# Side-chain swaps in an antibody Fv modelled against a YmaF family protein

The starting design is an antibody Fv that rests both of its variable domains on a YmaF family protein from Heliobacterium mobile. All structures and binding effects described here come from computation, not from measurement.

Target sequence: MSMLHTHRFSFLTNRAKNHRHRMSGFTTYKADVPGHRHVFFGSTTLSLDHVHFFTNVTGPPVRVRGGEHFHRMRGRTSFILGHSHAYNGRSQLDRDLPTIR

Starting Fv: VH: QVQLVQSGAEVKKPGASVKVSCKASGYTSTFDFISWVRQAPGQGIEWMGWILLYSGQKNYAQKVQGRVTMTTDRSTSTAYMDLRSLRSDDTAVYYCARGRLVEDKGHAYFDAMDVWGQGTTVTVSS VL: DVVMTQSPLSLPVTLGQPASISCRSSQSLVNSNGNNLLNWFQQRPGQSPRRLIYKASNRDSGVPDRFSGSGSGTDFTLKISRVEAEDVGFYYCMQSLTMHFTFGGGTKVEIK

Numbering is sequential along each chain and follows no antibody scheme. Heavy W50, L101 and F110 and light M99 surround target F41, while CDR-H3 also covers target V39, T55, N56 and V57. Heavy F31 and CDR-H2 meet the target loop spanning T27 to K30. Light V2 and T98 lie against target F53, and light Q27 against target I80. Each step modifies the current lead, the best design up to that point.

## 1. Heavy Q57R

The binder bearing heavy Q57R is predicted to underperform the starting design. In CDR-H2, the glutamine hydrogen-bonds to the backbone of target T27 and leans on target Y29. The longer arginine gives up both to reach the ring and backbone of target F41, apparently a poor trade. The starting design remains the current lead.

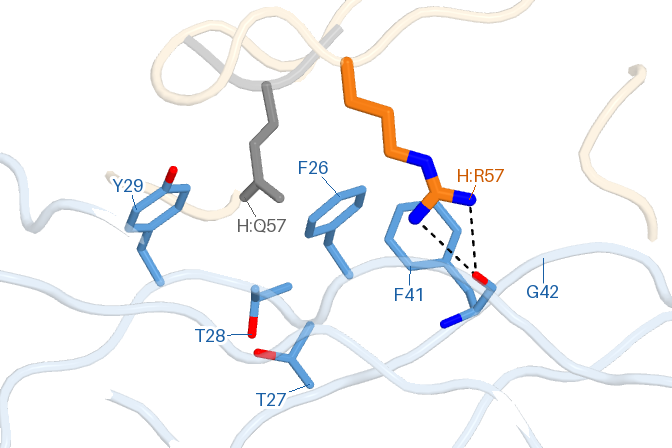
Heavy Q57R near target T27, Y29 and F41, with the old side chain in gray, the new one in orange and target residues in blue. Only one of the repeated predictions is pictured each time, with dashes for its possible hydrogen bonds; a bond that most other predictions lack is treated as absent in the text.

## 2. Light S32G

With light S32G adopted, the target is expected to be held more tightly. Neither residue makes much contact itself, but new interactions form around this CDR-L1 position. Light V30 pairs backbone to backbone with target F79, heavy H107 hydrogen-bonds to the backbone of target R76, and heavy E103 forms a salt bridge with target R37. Glycine, small and flexible, probably lets the loop settle closer. This variant becomes the current lead.

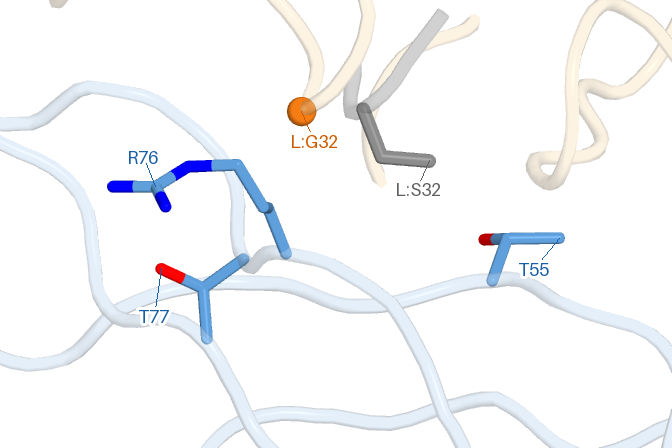
Light S32G beside target T55, R76 and T77.

## 3. Heavy L52F and L101I, light V30L and N31H

Together, heavy L52F and L101I with light V30L and N31H are likely a setback. Heavy F52 adds packing against target T28 and F41, and light H31 a hydrogen bond to the backbone of target T55. Heavy I101 still touches target V39, and light L30 still pairs with target F79. These contacts do not explain the decline, and the swaps are dropped.

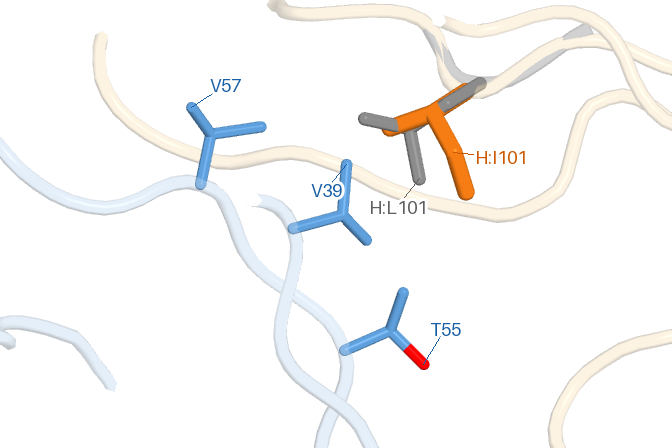
Heavy L101I with target V39, T55 and V57.

## 4. Light T98L

Engineered into the current lead, light T98L greatly loosens predicted binding. The CDR-L3 threonine sits against target F53, whereas leucine only grazes it. The pose shifts, separating heavy Y54 from target L4 and heavy Q57 from target Y29. Although leucine generally suits an aromatic neighbour, it seems too bulky here, and threonine stays.

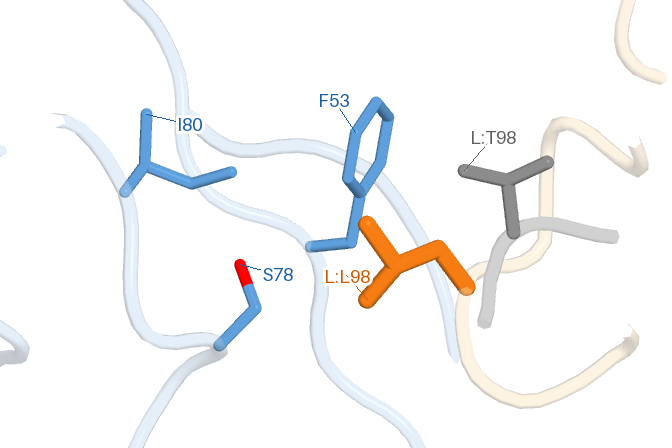
Light T98L near target F53, S78 and I80.

## 5. Light N35D

The modelled interaction of the light N35D variant keeps about the strength of the current lead. Neither side chain at this CDR-L1 position touches the target consistently, so the added charge presumably has no partner. The swap is not retained.

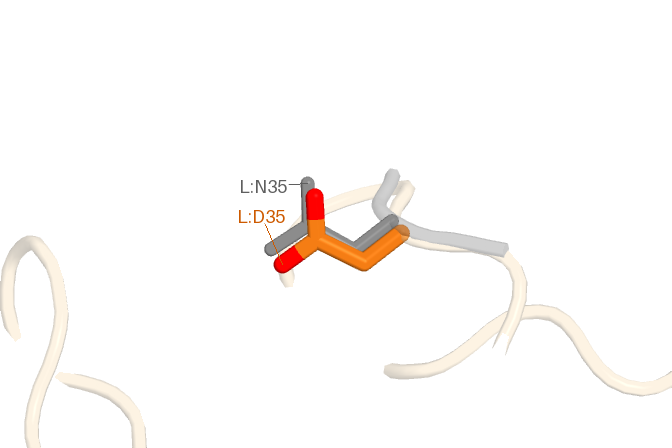
Light N35D, with no target residue close enough to draw.

## 6. Heavy L101Q and Y109W, light V30L and G32L

The binder bearing heavy L101Q and Y109W with light V30L and G32L is predicted to fall far below the current lead. It docks differently: light L32 lands on target T6 and F26, and light L30 loses the pairing with target F79. Heavy Q101 leaves target V39 for F41 and T55, while heavy W109 only brushes target F41. Filling the glycine position is a plausible cause, though not an isolated one. All are discarded.

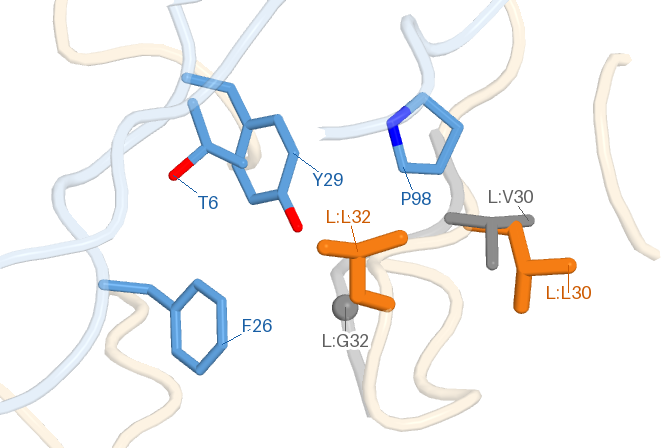
Light G32L and V30L with target T6, F26, Y29 and P98, the old binder laid onto the new pose.

## 7. Heavy E103M, light M99I

Should heavy E103M and light M99I be adopted, the target is expected to be held far more weakly. The pose changes, taking heavy 103 from target R37 and V57 to F41, and light 99 from target F41 to K30 and V39. The lost charge, the branched isoleucine or both could be responsible. Neither is kept.

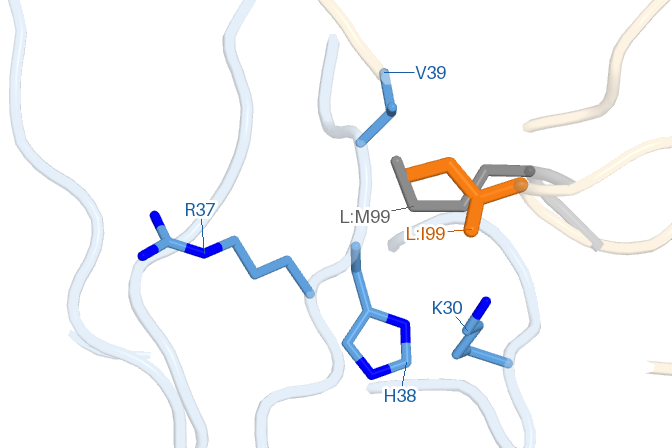
Light M99I with target K30, R37, H38 and V39, the old binder laid onto the new pose.

## 8. Heavy T30D, light M99P

Pairing heavy T30D with light M99P is likely a wash. In CDR-H1, a hydrogen bond to target K30 becomes a salt bridge, while light P99 takes over methionine's contact with target F41. Each replacement seems to do its predecessor's job, although opposing effects could cancel. The current lead stands.

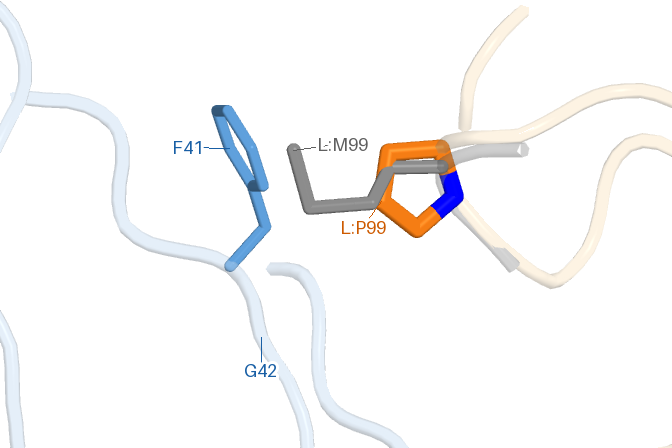
Light M99P beside target F41 and G42.

## 9. Heavy L101S, light L97F

Introduced together, heavy L101S and light L97F sharply loosen computed binding. Light L97 rests on target S78, but phenylalanine finds no lasting contact. Heavy S101 still reaches target V39 and adds F41, though with little nonpolar surface to offer. The pose shifts and CDR-H2 rearranges. Blame cannot be apportioned, and both leucines stay.

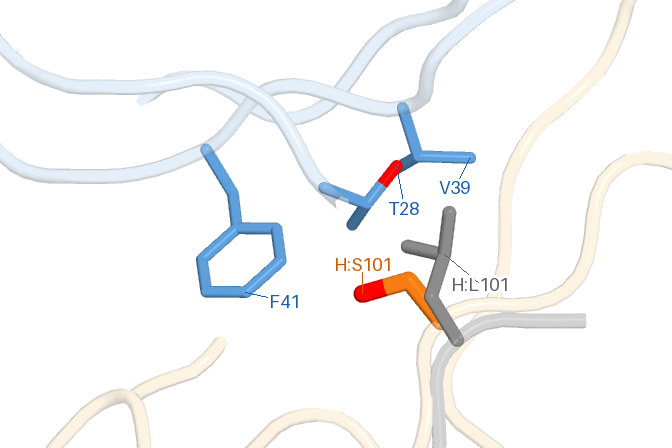
Heavy L101S with target T28, V39 and F41, the old binder laid onto the new pose.

## 10. Light G32A

The predicted interaction of the light G32A variant is far weaker than that of the current lead. Alanine makes no stable contact, and the bonds to target F79, R76 and R37 gained in step 2 disappear. Serine, leucine and alanine all lack the F79 pairing, suggesting that even a methyl group crowds the site or disfavors the required backbone shape. Glycine is kept.

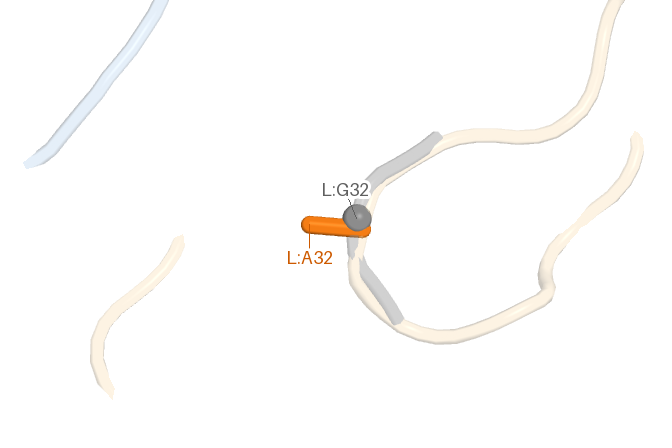
Light G32A, the old binder laid onto the new pose, with no target residue close enough to draw.

## 11. Heavy E103V

The binder bearing heavy E103V is predicted to perform much like the current lead. Valine keeps the contact with target V57 but cannot form the salt bridge to target R37. Heavy H107 also loses its bond to target R76, and heavy Y54 leaves target L4. These contacts therefore look dispensable, and lost charge alone is unlikely to explain step 7. Glutamate remains.

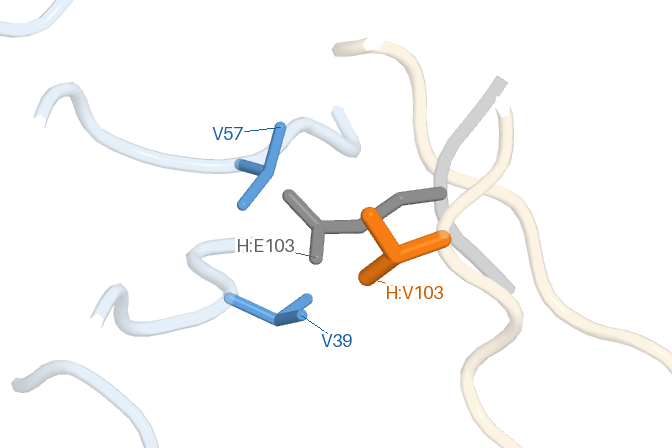
Heavy E103V near target V39 and V57, the old binder laid onto the new pose.

## 12. Heavy Y54D, E103Y and A108L, light T98L

With heavy Y54D, E103Y and A108L plus light T98L, the modelled hold on the target is much weaker. Heavy D54 trades target L4 for a salt bridge with K30, heavy Y103 retains only target V57, and heavy L108 spreads from target N56 onto V39 and T55. Light L98 touches target F53, but the pose shifts. That swap was costly alone and may be so again. The set is dropped.

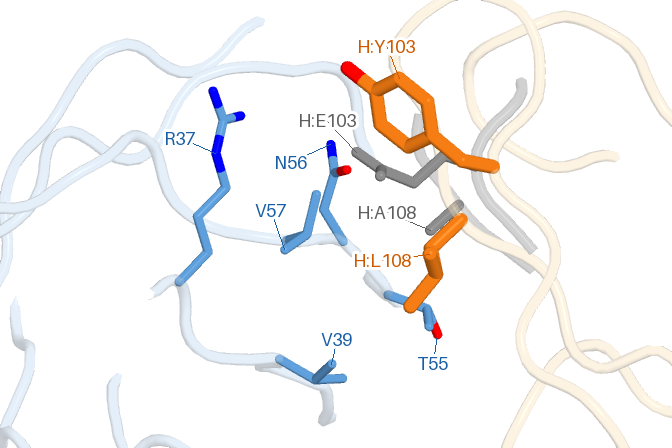
Heavy A108L and E103Y with target R37, V39, T55, N56 and V57.

## 13. Heavy F31T, S55A, L101F and H107N

The combination of heavy F31T, S55A, L101F and H107N is likely an improvement. Heavy N107 keeps the bond to the backbone of target R76 and adds another to target N56, as suits an amide that can both donate and accept. Heavy F101 covers target T55 as well as V39, and heavy A108 gains a backbone pairing with target T55. Heavy T31 largely withdraws from target V39, and heavy A55 remains peripheral. A closer CDR-H3 fit may explain the gain, but no swap is isolated. All enter the current lead.

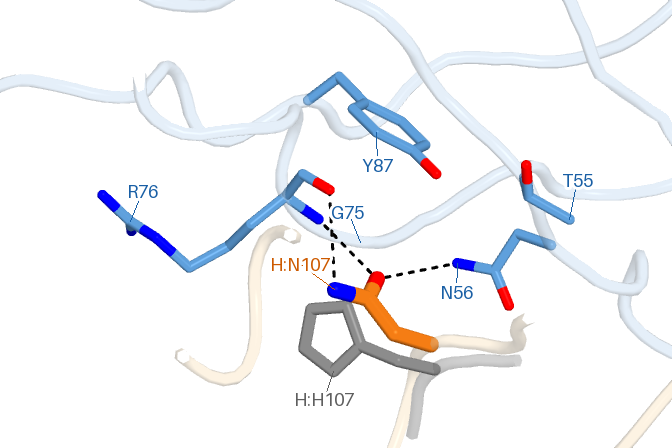
Heavy H107N with target T55, N56, G75, R76 and Y87.

## 14. Heavy Q57S and A108Q, light G32M and M99F

Built into the current lead, heavy Q57S and A108Q with light G32M and M99F severely loosen predicted binding. The variant cannot be placed reliably, so its contacts are unknown. In the current lead, heavy Q57 holds target T28 and Y29, heavy A108 and light G32 pair with the backbones of target T55 and T77 respectively, and light M99 touches target F41. Step 10 makes the loss of glycine a suspect. None is carried forward.

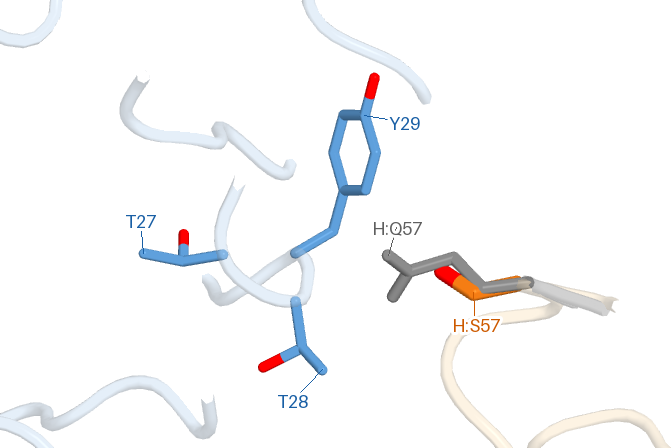
Heavy Q57S with target T27, T28 and Y29, the variant laid onto the earlier design's pose.

## 15. Heavy F101I, light T98S

The modelled interaction of the heavy F101I, light T98S variant gains strength over the current lead. Both side chains shrink, yet heavy I101 still meets target V39, giving up T55, and light S98 still meets target F53. Light V2 now reaches target F53 too, and heavy A55 settles on target Y29. Less bulk may allow closer seating. Isoleucine also appeared in the weaker variant of step 3, so its effect may depend on accompanying swaps. Both are adopted.

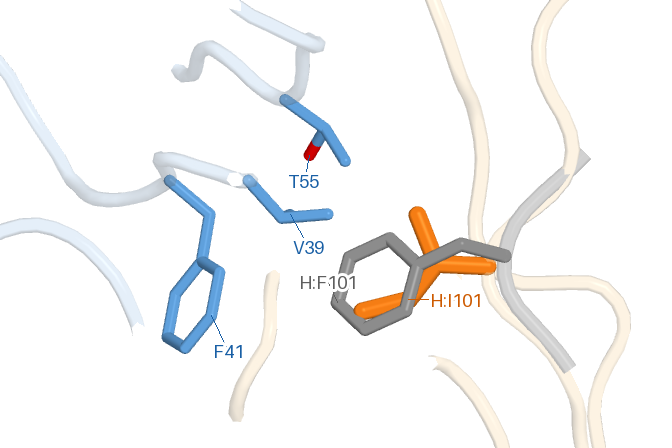
Heavy F101I near target V39, F41 and T55.

## 16. Heavy F110Y

The binder bearing heavy F110Y is predicted to fall well short of the current lead. This CDR-H3 phenylalanine lies against target F41 and T55. Tyrosine hydrogen-bonds to target T55 but leaves F41, and the pose shifts, pulling heavy Q57 off target T28 and Y29. The hydroxyl probably disrupts a snug nonpolar fit. Phenylalanine stays.

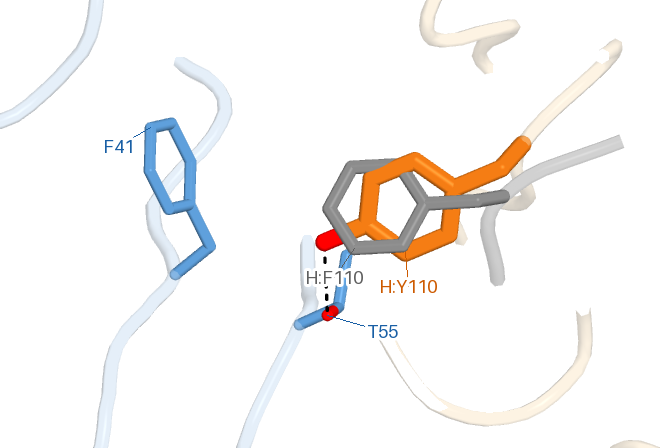
Heavy F110Y with target F41 and T55.

## 17. Heavy Y54K, light L97Y

Should heavy Y54K and light L97Y be adopted, a far weaker hold on the target is expected. Heavy K54 loses tyrosine's contact with target L4, and light Y97 keeps target S78 but loses F53. The pose shifts, and heavy Q57 releases target T27 to Y29. As in step 9, an aromatic ring at light 97 accompanies a displaced binder, though again not as the only swap. Neither is retained.

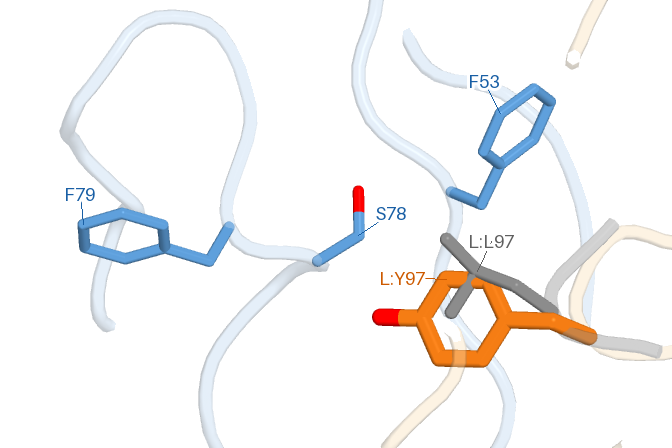
Light L97Y with target F53, S78 and F79.

## Final design and target preferences

The best design is that of step 15, carrying heavy F31T, S55A, L101I and H107N and light S32G and T98S. Its interface is confidently modelled, and it is predicted to bind far better than the start.

Final Fv: VH: QVQLVQSGAEVKKPGASVKVSCKASGYTSTTDFISWVRQAPGQGIEWMGWILLYAGQKNYAQKVQGRVTMTTDRSTSTAYMDLRSLRSDDTAVYYCARGRIVEDKGNAYFDAMDVWGQGTTVTVSS VL: DVVMTQSPLSLPVTLGQPASISCRSSQSLVNGNGNNLLNWFQQRPGQSPRRLIYKASNRDSGVPDRFSGSGSGTDFTLKISRVEAEDVGFYYCMQSLSMHFTFGGGTKVEIK

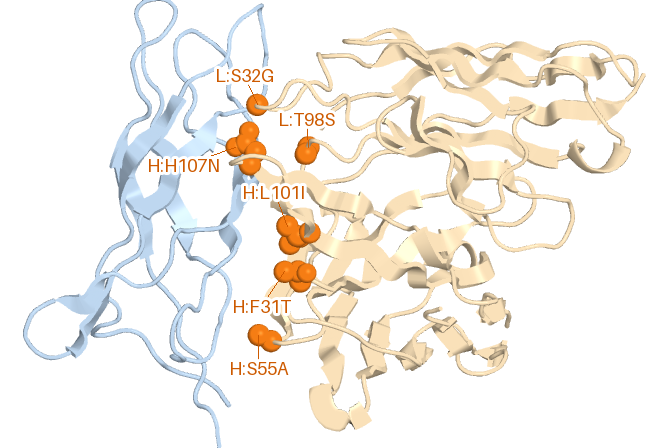
The final complex, with the target in pale blue, the binder in pale orange and side chains that differ from the start as orange spheres.

The predictions favor nonpolar cover for target V39 and F41, supplied by heavy W50, I101 and F110 and light M99. Near target F53 they favor a small residue at light 98 and, less certainly, leucine at light 97.

They also favor hydrogen bonds to the target backbone. Glycine at light 32 appears to let CDR-L1 pair with target T77 and F79. Heavy N107 and A108 engage target R76, N56 and T55, and glutamine at heavy 57 holds the target loop from T27 to Y29.

Salt bridges to target R37 and K30 show no clear predicted benefit. The changes to avoid are a side chain at light 32, leucine at light 98, arginine at heavy 57 and a hydroxyl on heavy F110.